# Side-chain choices in a minibinder for a bacterial response regulator

The target was a response regulator from the Bacteroidota/Chlorobiota group, or possibly one domain of it: MSKAKILIVEDDNMLCTVFEMFLEELGYEHCGTVASGEDALTHLENKQPNLILMDIHLKGKIDGIETAKLILEKYNIPIIYISGDSDVNTAIRAVLKNTYGFMTKPVYKDSLELNIEFALHKHNLINN

The starting design was a helical minibinder of 63 residues: QKLRKLLKSFRKVKKALKSGKATKDDLKKFKEKAKELKDKDDIEFINLKSTIEFLIEEYRENN

This is the structural model for those sequences.
Amino acid sequence: MSKAKILIVEDDNMLCTVFEMFLEELGYEHCGTVASGEDALTHLENKQPNLILMDIHLKGKIDGIETAKLILEKYNIPIIYISGDSDVNTAIRAVLKNTYGFMTKPVYKDSLELNIEFALHKHNLINN
Amino acid sequence: QKLRKLLKSFRKVKKALKSGKATKDDLKKFKEKAKELKDKDDIEFINLKSTIEFLIEEYRENN
């Protein structure tokens, strides 16, 4: 039976390793890990995941919010945002009203499990 | 912990909805557990609220 495929968009190598470990333990397929919004867009041209974990603060040319906006113009993939403690503001809250998930760092395994399961279920309900 | 209990409740409601056996009490219990998270993690609860609304609508359409 096919496992849900998860793409990680995160430039912190230690956090990427933690997420990859959690995905394996939870039984999800690790679709890939990219360190920038530009690389995320390139990845999607070749292989589409069932869900994306998106760090809001990416150090490349575009941040996670702009990256997600560009992705959603072309793809129908649920995105869960991940943010540091200081990232929450009015602009992010406006984006979150149409999101499939949001977690603050540090990300715990149970929180990741819950958010992924909710996002996949919600996405299935909307599109089927 | 609260997250684990919420996840178990969500899975129970999801299974009950697919089988057509979901009750209003099942949804009420899930909503109560979800509210415990809202009190502590408002920003993370925004998606949970949306998910709760979709589960309630799914229940209404099937019952």

The site lay between V88 and N128 of the target, taking in a short strand, F102 to T104, and the loops and helices around it. Residues numbered 88 or above are the target's, and lower numbers are the binder's. All structures and outcomes here came from computation, and no affinity was measured. Each variant was built on the best design so far, called the parent. The first parent, the starting design, could not be placed reliably on the target.

## The body of helix 3 and its neighbors

Variant E44→V behaved in the predictions as a poorer binder than the parent. The change replaced an acid in helix 3 with a small, branched hydrophobic residue. Neither design had a dependable pose, so contacts could not explain the difference.

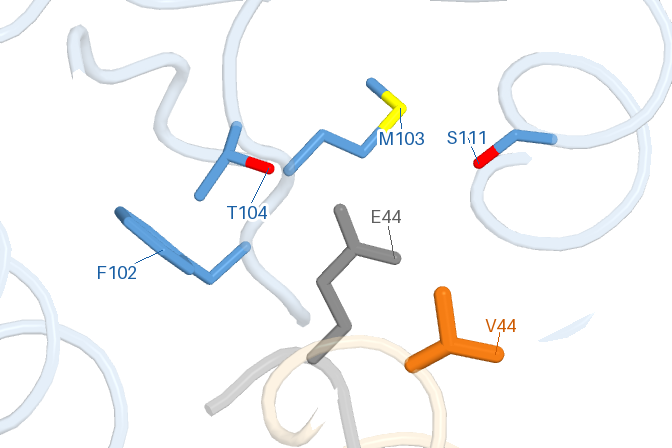
E44→V near target F102, M103, T104 and S111, with the old side chain in gray, the new one in orange and target residues in blue. In every panel, a dashed line is a polar contact in that particular model; the text counts only contacts that most of the models share.

F10→H and E58→F were evaluated together, and the predicted effect on binding was unfavorable. Helix 1 received a more polar ring, and helix 3 traded a charge for a hydrophobic one. The placement remained uncertain, and neither change could be singled out.

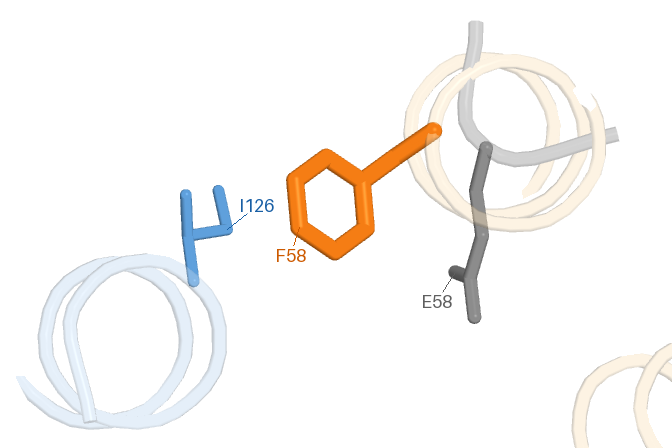
E58→F near target I126, with the old binder laid onto the new pose.

The pair I52→A and L55→I was flagged as probably tighter than the parent, and a well-defined complex appeared. In helix 3, A52 rested against the target's F118, and I55 against F118 and H121. The small alanine may have let the helix approach F118 while isoleucine filled the space alongside, although their contributions were not separated. This variant became the parent.

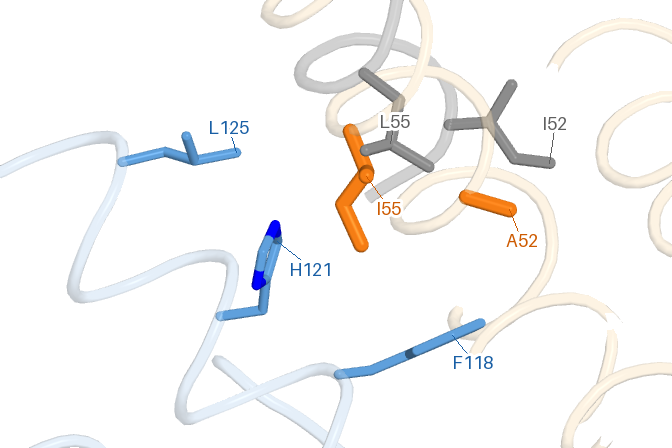
L55→I and I52→A beside target F118, H121 and L125.

L7→F with F54→Y probably left the binder holding the target far less tightly. In the parent, L7 of helix 1 lay against the target's E113 and L114, and F54 of helix 3 covered K122, L125 and I126. The variant had no reliable pose. A ring may have crowded position 7, or the new hydroxyl may have suited the largely nonpolar patch at 54 poorly.

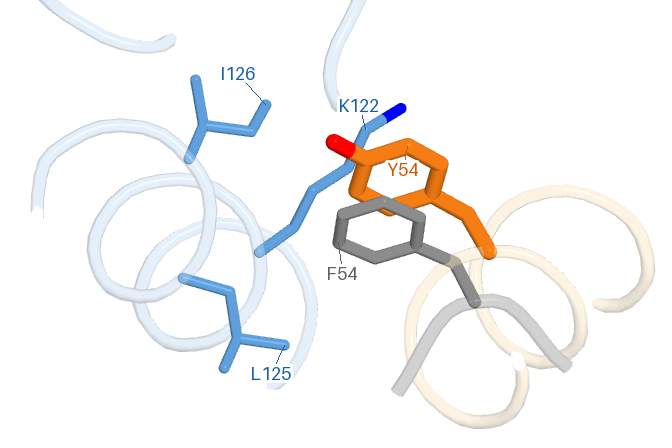
F54→Y beside target K122, L125 and I126.

With K14→I and E58→S applied, predicted binding was greatly reduced. K14 in helix 1 had formed a salt bridge with the target's E117, and E58 had leaned against L125. Isoleucine cannot pair with an acid, and serine has little reach, so either change could have contributed to the loss of a defined complex.

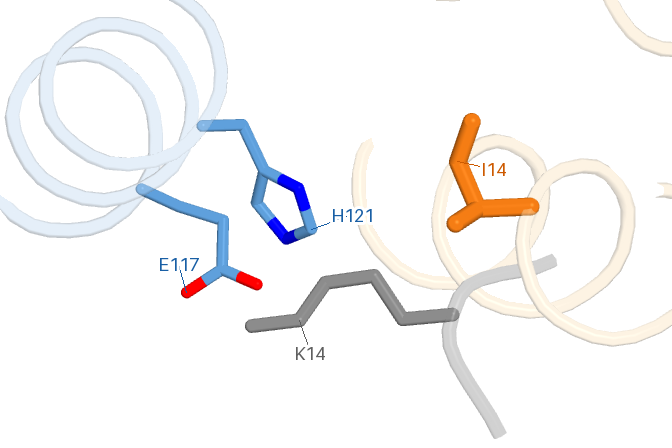
K14→I beside target E117 and H121.

Variant L48→W behaved as a severely compromised binder in the modelling. L48 in helix 3 had fitted among the target's L114, N115 and F118, and this change alone made the pose uncertain. Tryptophan is also hydrophobic, so the likely problem was size: a rigid double ring needs much more room than leucine.

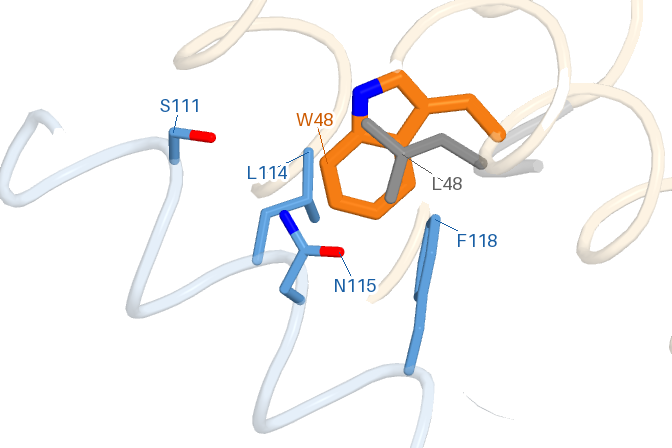
L48→W among target S111, L114, N115 and F118.

## Position 7 and the surrounding interface

L7→M, E44→V and Y59→F were assessed as a set, and the computed verdict was strongly unfavorable. Besides L7's contacts, the parent had E44 lying against the target's F102 and M103 and hydrogen bonding to S111 and the backbone of T104. Y59 in helix 3 both touched and hydrogen bonded to H121. Valine and phenylalanine lack the side-chain oxygens for those bonds, which may partly explain why no clear pose survived.

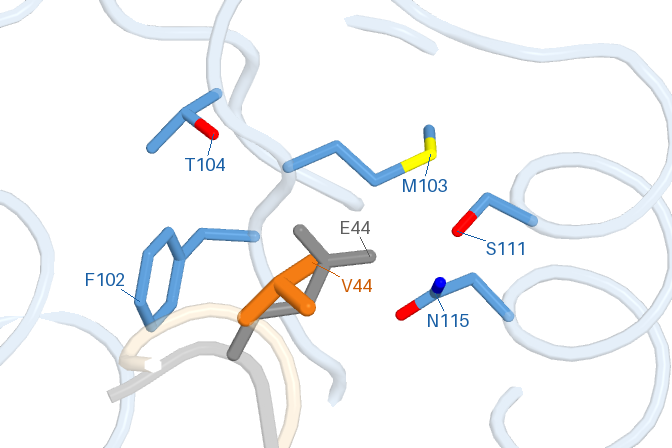
E44→V beside target F102, M103, T104, S111 and N115.

The combination L7→N, R11→G and I55→V was flagged as probably much looser than the parent, and its placement was unresolved. It put a polar amide where leucine had met the target's L114, removed the salt bridge from R11 in helix 1 to E113, and shortened the side chain facing F118 and H121. Glycine also tends to destabilize helices. Any of these could have mattered.

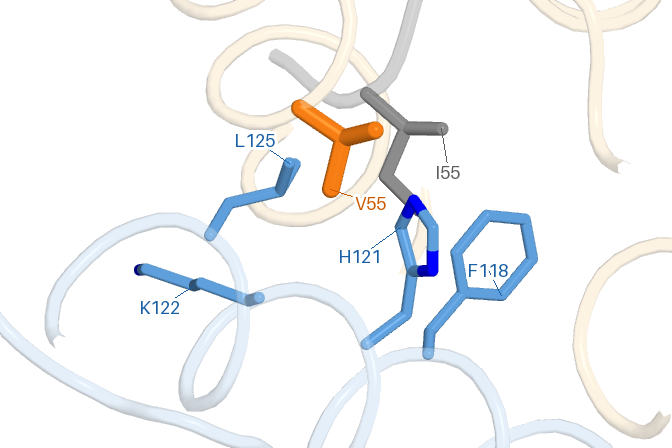
I55→V beside target F118, H121, K122 and L125.

L7→M with K40→I was expected to leave binding far weaker. K40, in a loop, had no persistent contact with the target, which cast some suspicion on the flexible methionine replacing leucine against E113 and L114. The complex was no longer well defined, but an effect of the loop change on the binder's own fold could not be excluded.

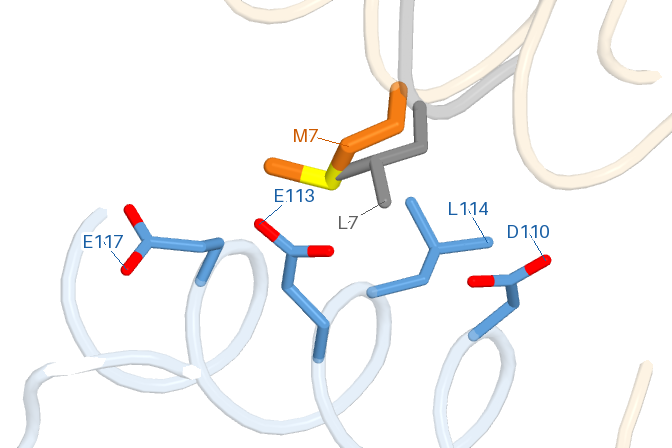
L7→M beside target D110, E113, L114 and E117.

With L7→Y and A52→D in place, binding was predicted to fall sharply, and the pose became unreliable. Tyrosine added bulk near the target's L114, while aspartate brought a charge to the spot where alanine had met F118. Burying a carboxylate against a nonpolar ring is usually costly. Every replacement of L7 had fared badly, but always alongside other changes, so the case for leucine was circumstantial.

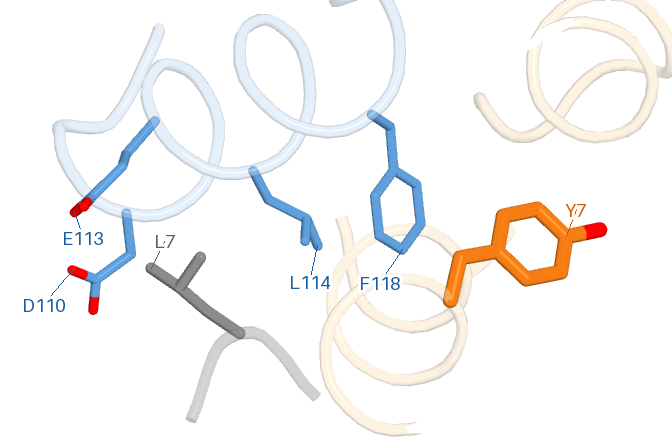
L7→Y near target D110, E113, L114 and F118, with the variant laid onto the parent's pose.

## Helix 3 and the aromatic face of the target

Variant N62→R behaved as a greatly improved binder in the predictions. N62, near the end of helix 3, had made no lasting contact, whereas arginine hydrogen bonded to the backbone of the target's L125. Its length probably let it reach a carbonyl at the end of the target helix. The gain came even though I43 lost contact with the target's I92 and E44 lost its bond to the T104 backbone. This variant became the parent.

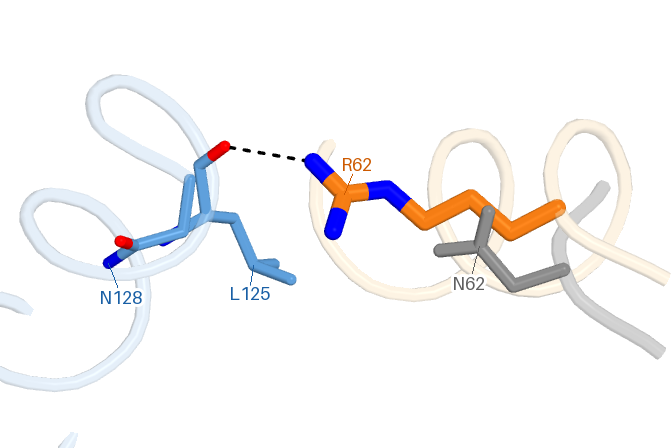
N62→R near target L125 and N128.

N47→L, L48→E and R62→K were evaluated together, and the predicted effect was highly unfavorable, with no trustworthy pose. N47 in helix 3 had only grazed the target's L96, T99 and F102. Glutamate at 48 introduced a charge where leucine had met L114 and F118, and lysine may not have reproduced arginine's bond to L125. The buried charge was a plausible cause, though it was not tested alone.

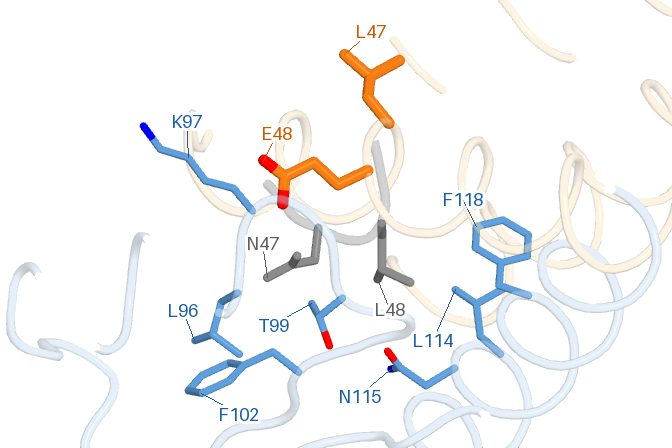
N47→L and L48→E near target L96, K97, T99, F102, L114, N115 and F118, with the variant laid onto the parent's pose.

E44→V with T51→N was flagged as probably far looser than the parent. V44 still touched the target's F102 and M103 but lacked glutamate's hydrogen bonds to S111 and N115. T51 had lain against F118 and K122, whereas N51 bonded to K122 and the backbone of T99 and Y100. Elsewhere, N47 gained backbone bonds to L96 and T99, and I43 met R93. These new contacts apparently did not repay the loss of the original ones.

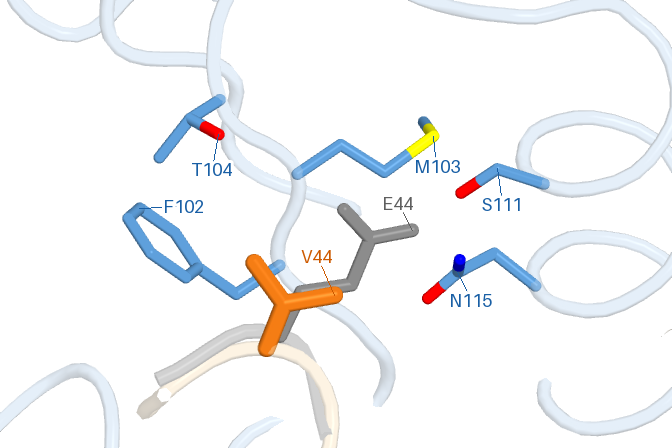
E44→V beside target F102, M103, T104, S111 and N115.

F10→L probably left the binder gripping the target much less tightly. F10 in helix 1 had spread across the target's E117, F118 and H121, and with leucine the pose was no longer secure. Hydrophobicity alone was evidently insufficient. A broad, nonpolar ring seemed to be needed, consistent with the earlier setback that included histidine here.

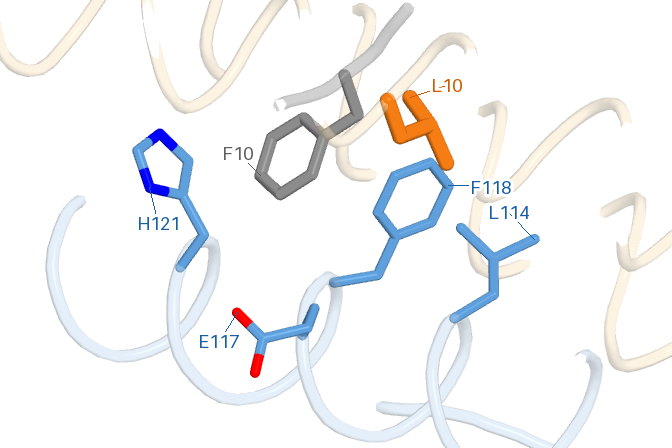
F10→L near target L114, E117, F118 and H121, with the variant laid onto the parent's pose.

## The polar edges of the site

With L17→Y, K18→R and N47→S applied, modelled binding was enhanced. Positions 17 and 18 in helix 1 made no sustained target contact before or after. Where asparagine had merely brushed the surface, S47 sat against the target's G101 and hydrogen bonded to the backbone of F102. R11 also gained a salt bridge with E117, L48 a contact with N115, and Y59 a hydrogen bond to H121. A small polar residue plausibly suited the strand edge, although serine's share was not isolated. This variant became the parent.

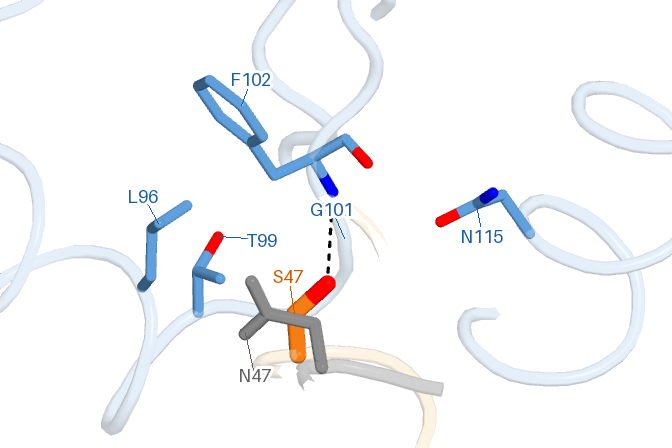
N47→S near target L96, T99, G101, F102 and N115.

Variant S50→P behaved as a much weaker binder in the calculations. S50 had hydrogen bonded to the backbone of the target's K97, and proline kept no regular contact. Proline also lacks an amide hydrogen and probably distorted helix 3. Consistent with a shift, I43 and I46 gained contact with I92, I43 left L96, S47 moved from G101 onto F102, and R11 lost its bridge to E117.

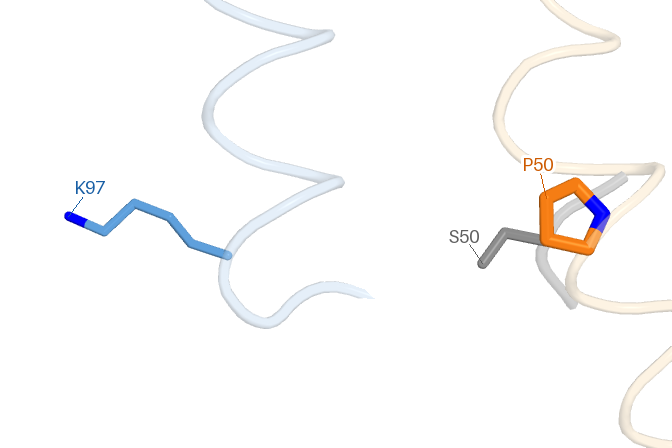
S50→P beside target K97.

R11→K was evaluated for its effect on binding, and the prediction was neutral. Arginine had bridged to the target's E113 and E117. Lysine kept only the bridge to E113, while R4 gained a close contact with D110. A positive charge seemed sufficient here, and the parent was retained.

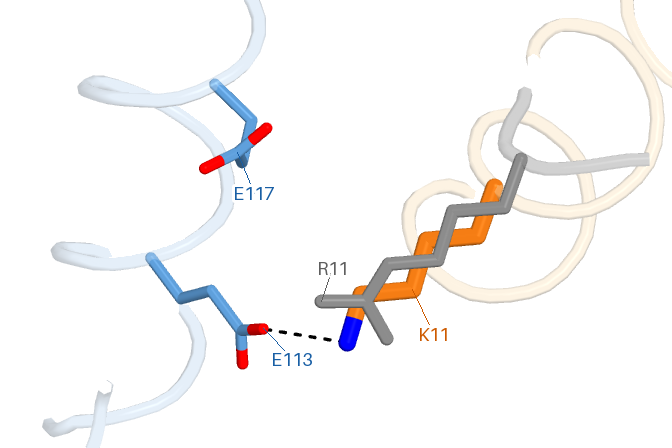
R11→K beside target E113 and E117.

## What the target wants from a binder

The best design carried I52→A, L55→I, N62→R, L17→Y, K18→R and N47→S. It had a confidently modelled interface and was predicted to bind far better than the start.

Its sequence was: QKLRKLLKSFRKVKKAYRSGKATKDDLKKFKEKAKELKDKDDIEFISLKSTAEFIIEEYRERN

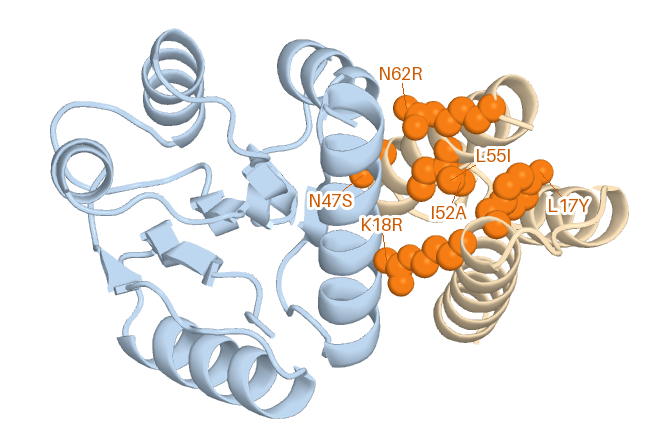
The whole final complex, with the target in pale blue, the binder in pale orange and side chains that differ from the start as orange spheres.

The predictions favored a closely fitted hydrophobic core around the target's L114, F118 and H121. Single changes supported phenylalanine at binder position 10 and leucine at 48. Combined changes pointed to alanine at 52 and isoleucine at 55, and less directly to L7, T51 and F54. L3, L6 and F30 completed this core, and I43 and I46 covered the target's L96, though none of these was varied.

Around the core, the models favored basic residues on helix 1, at 4, 11 and 14, facing the acidic D110, E113 and E117, with lysine serving about as well as arginine at 11. Along helix 3 they favored polar groups of suitable reach: glutamate at 44 for T104 and S111, serines at 47 and 50 for the backbone of F102 and K97, tyrosine at 59 for H121, and arginine at 62 for the backbone of L125.

The predictions argued most directly against excess bulk at 48, loss of the ring at 10 and proline within helix 3. Variants that put acids against F118 or removed the carboxylate at 44 also fared poorly, and were best avoided.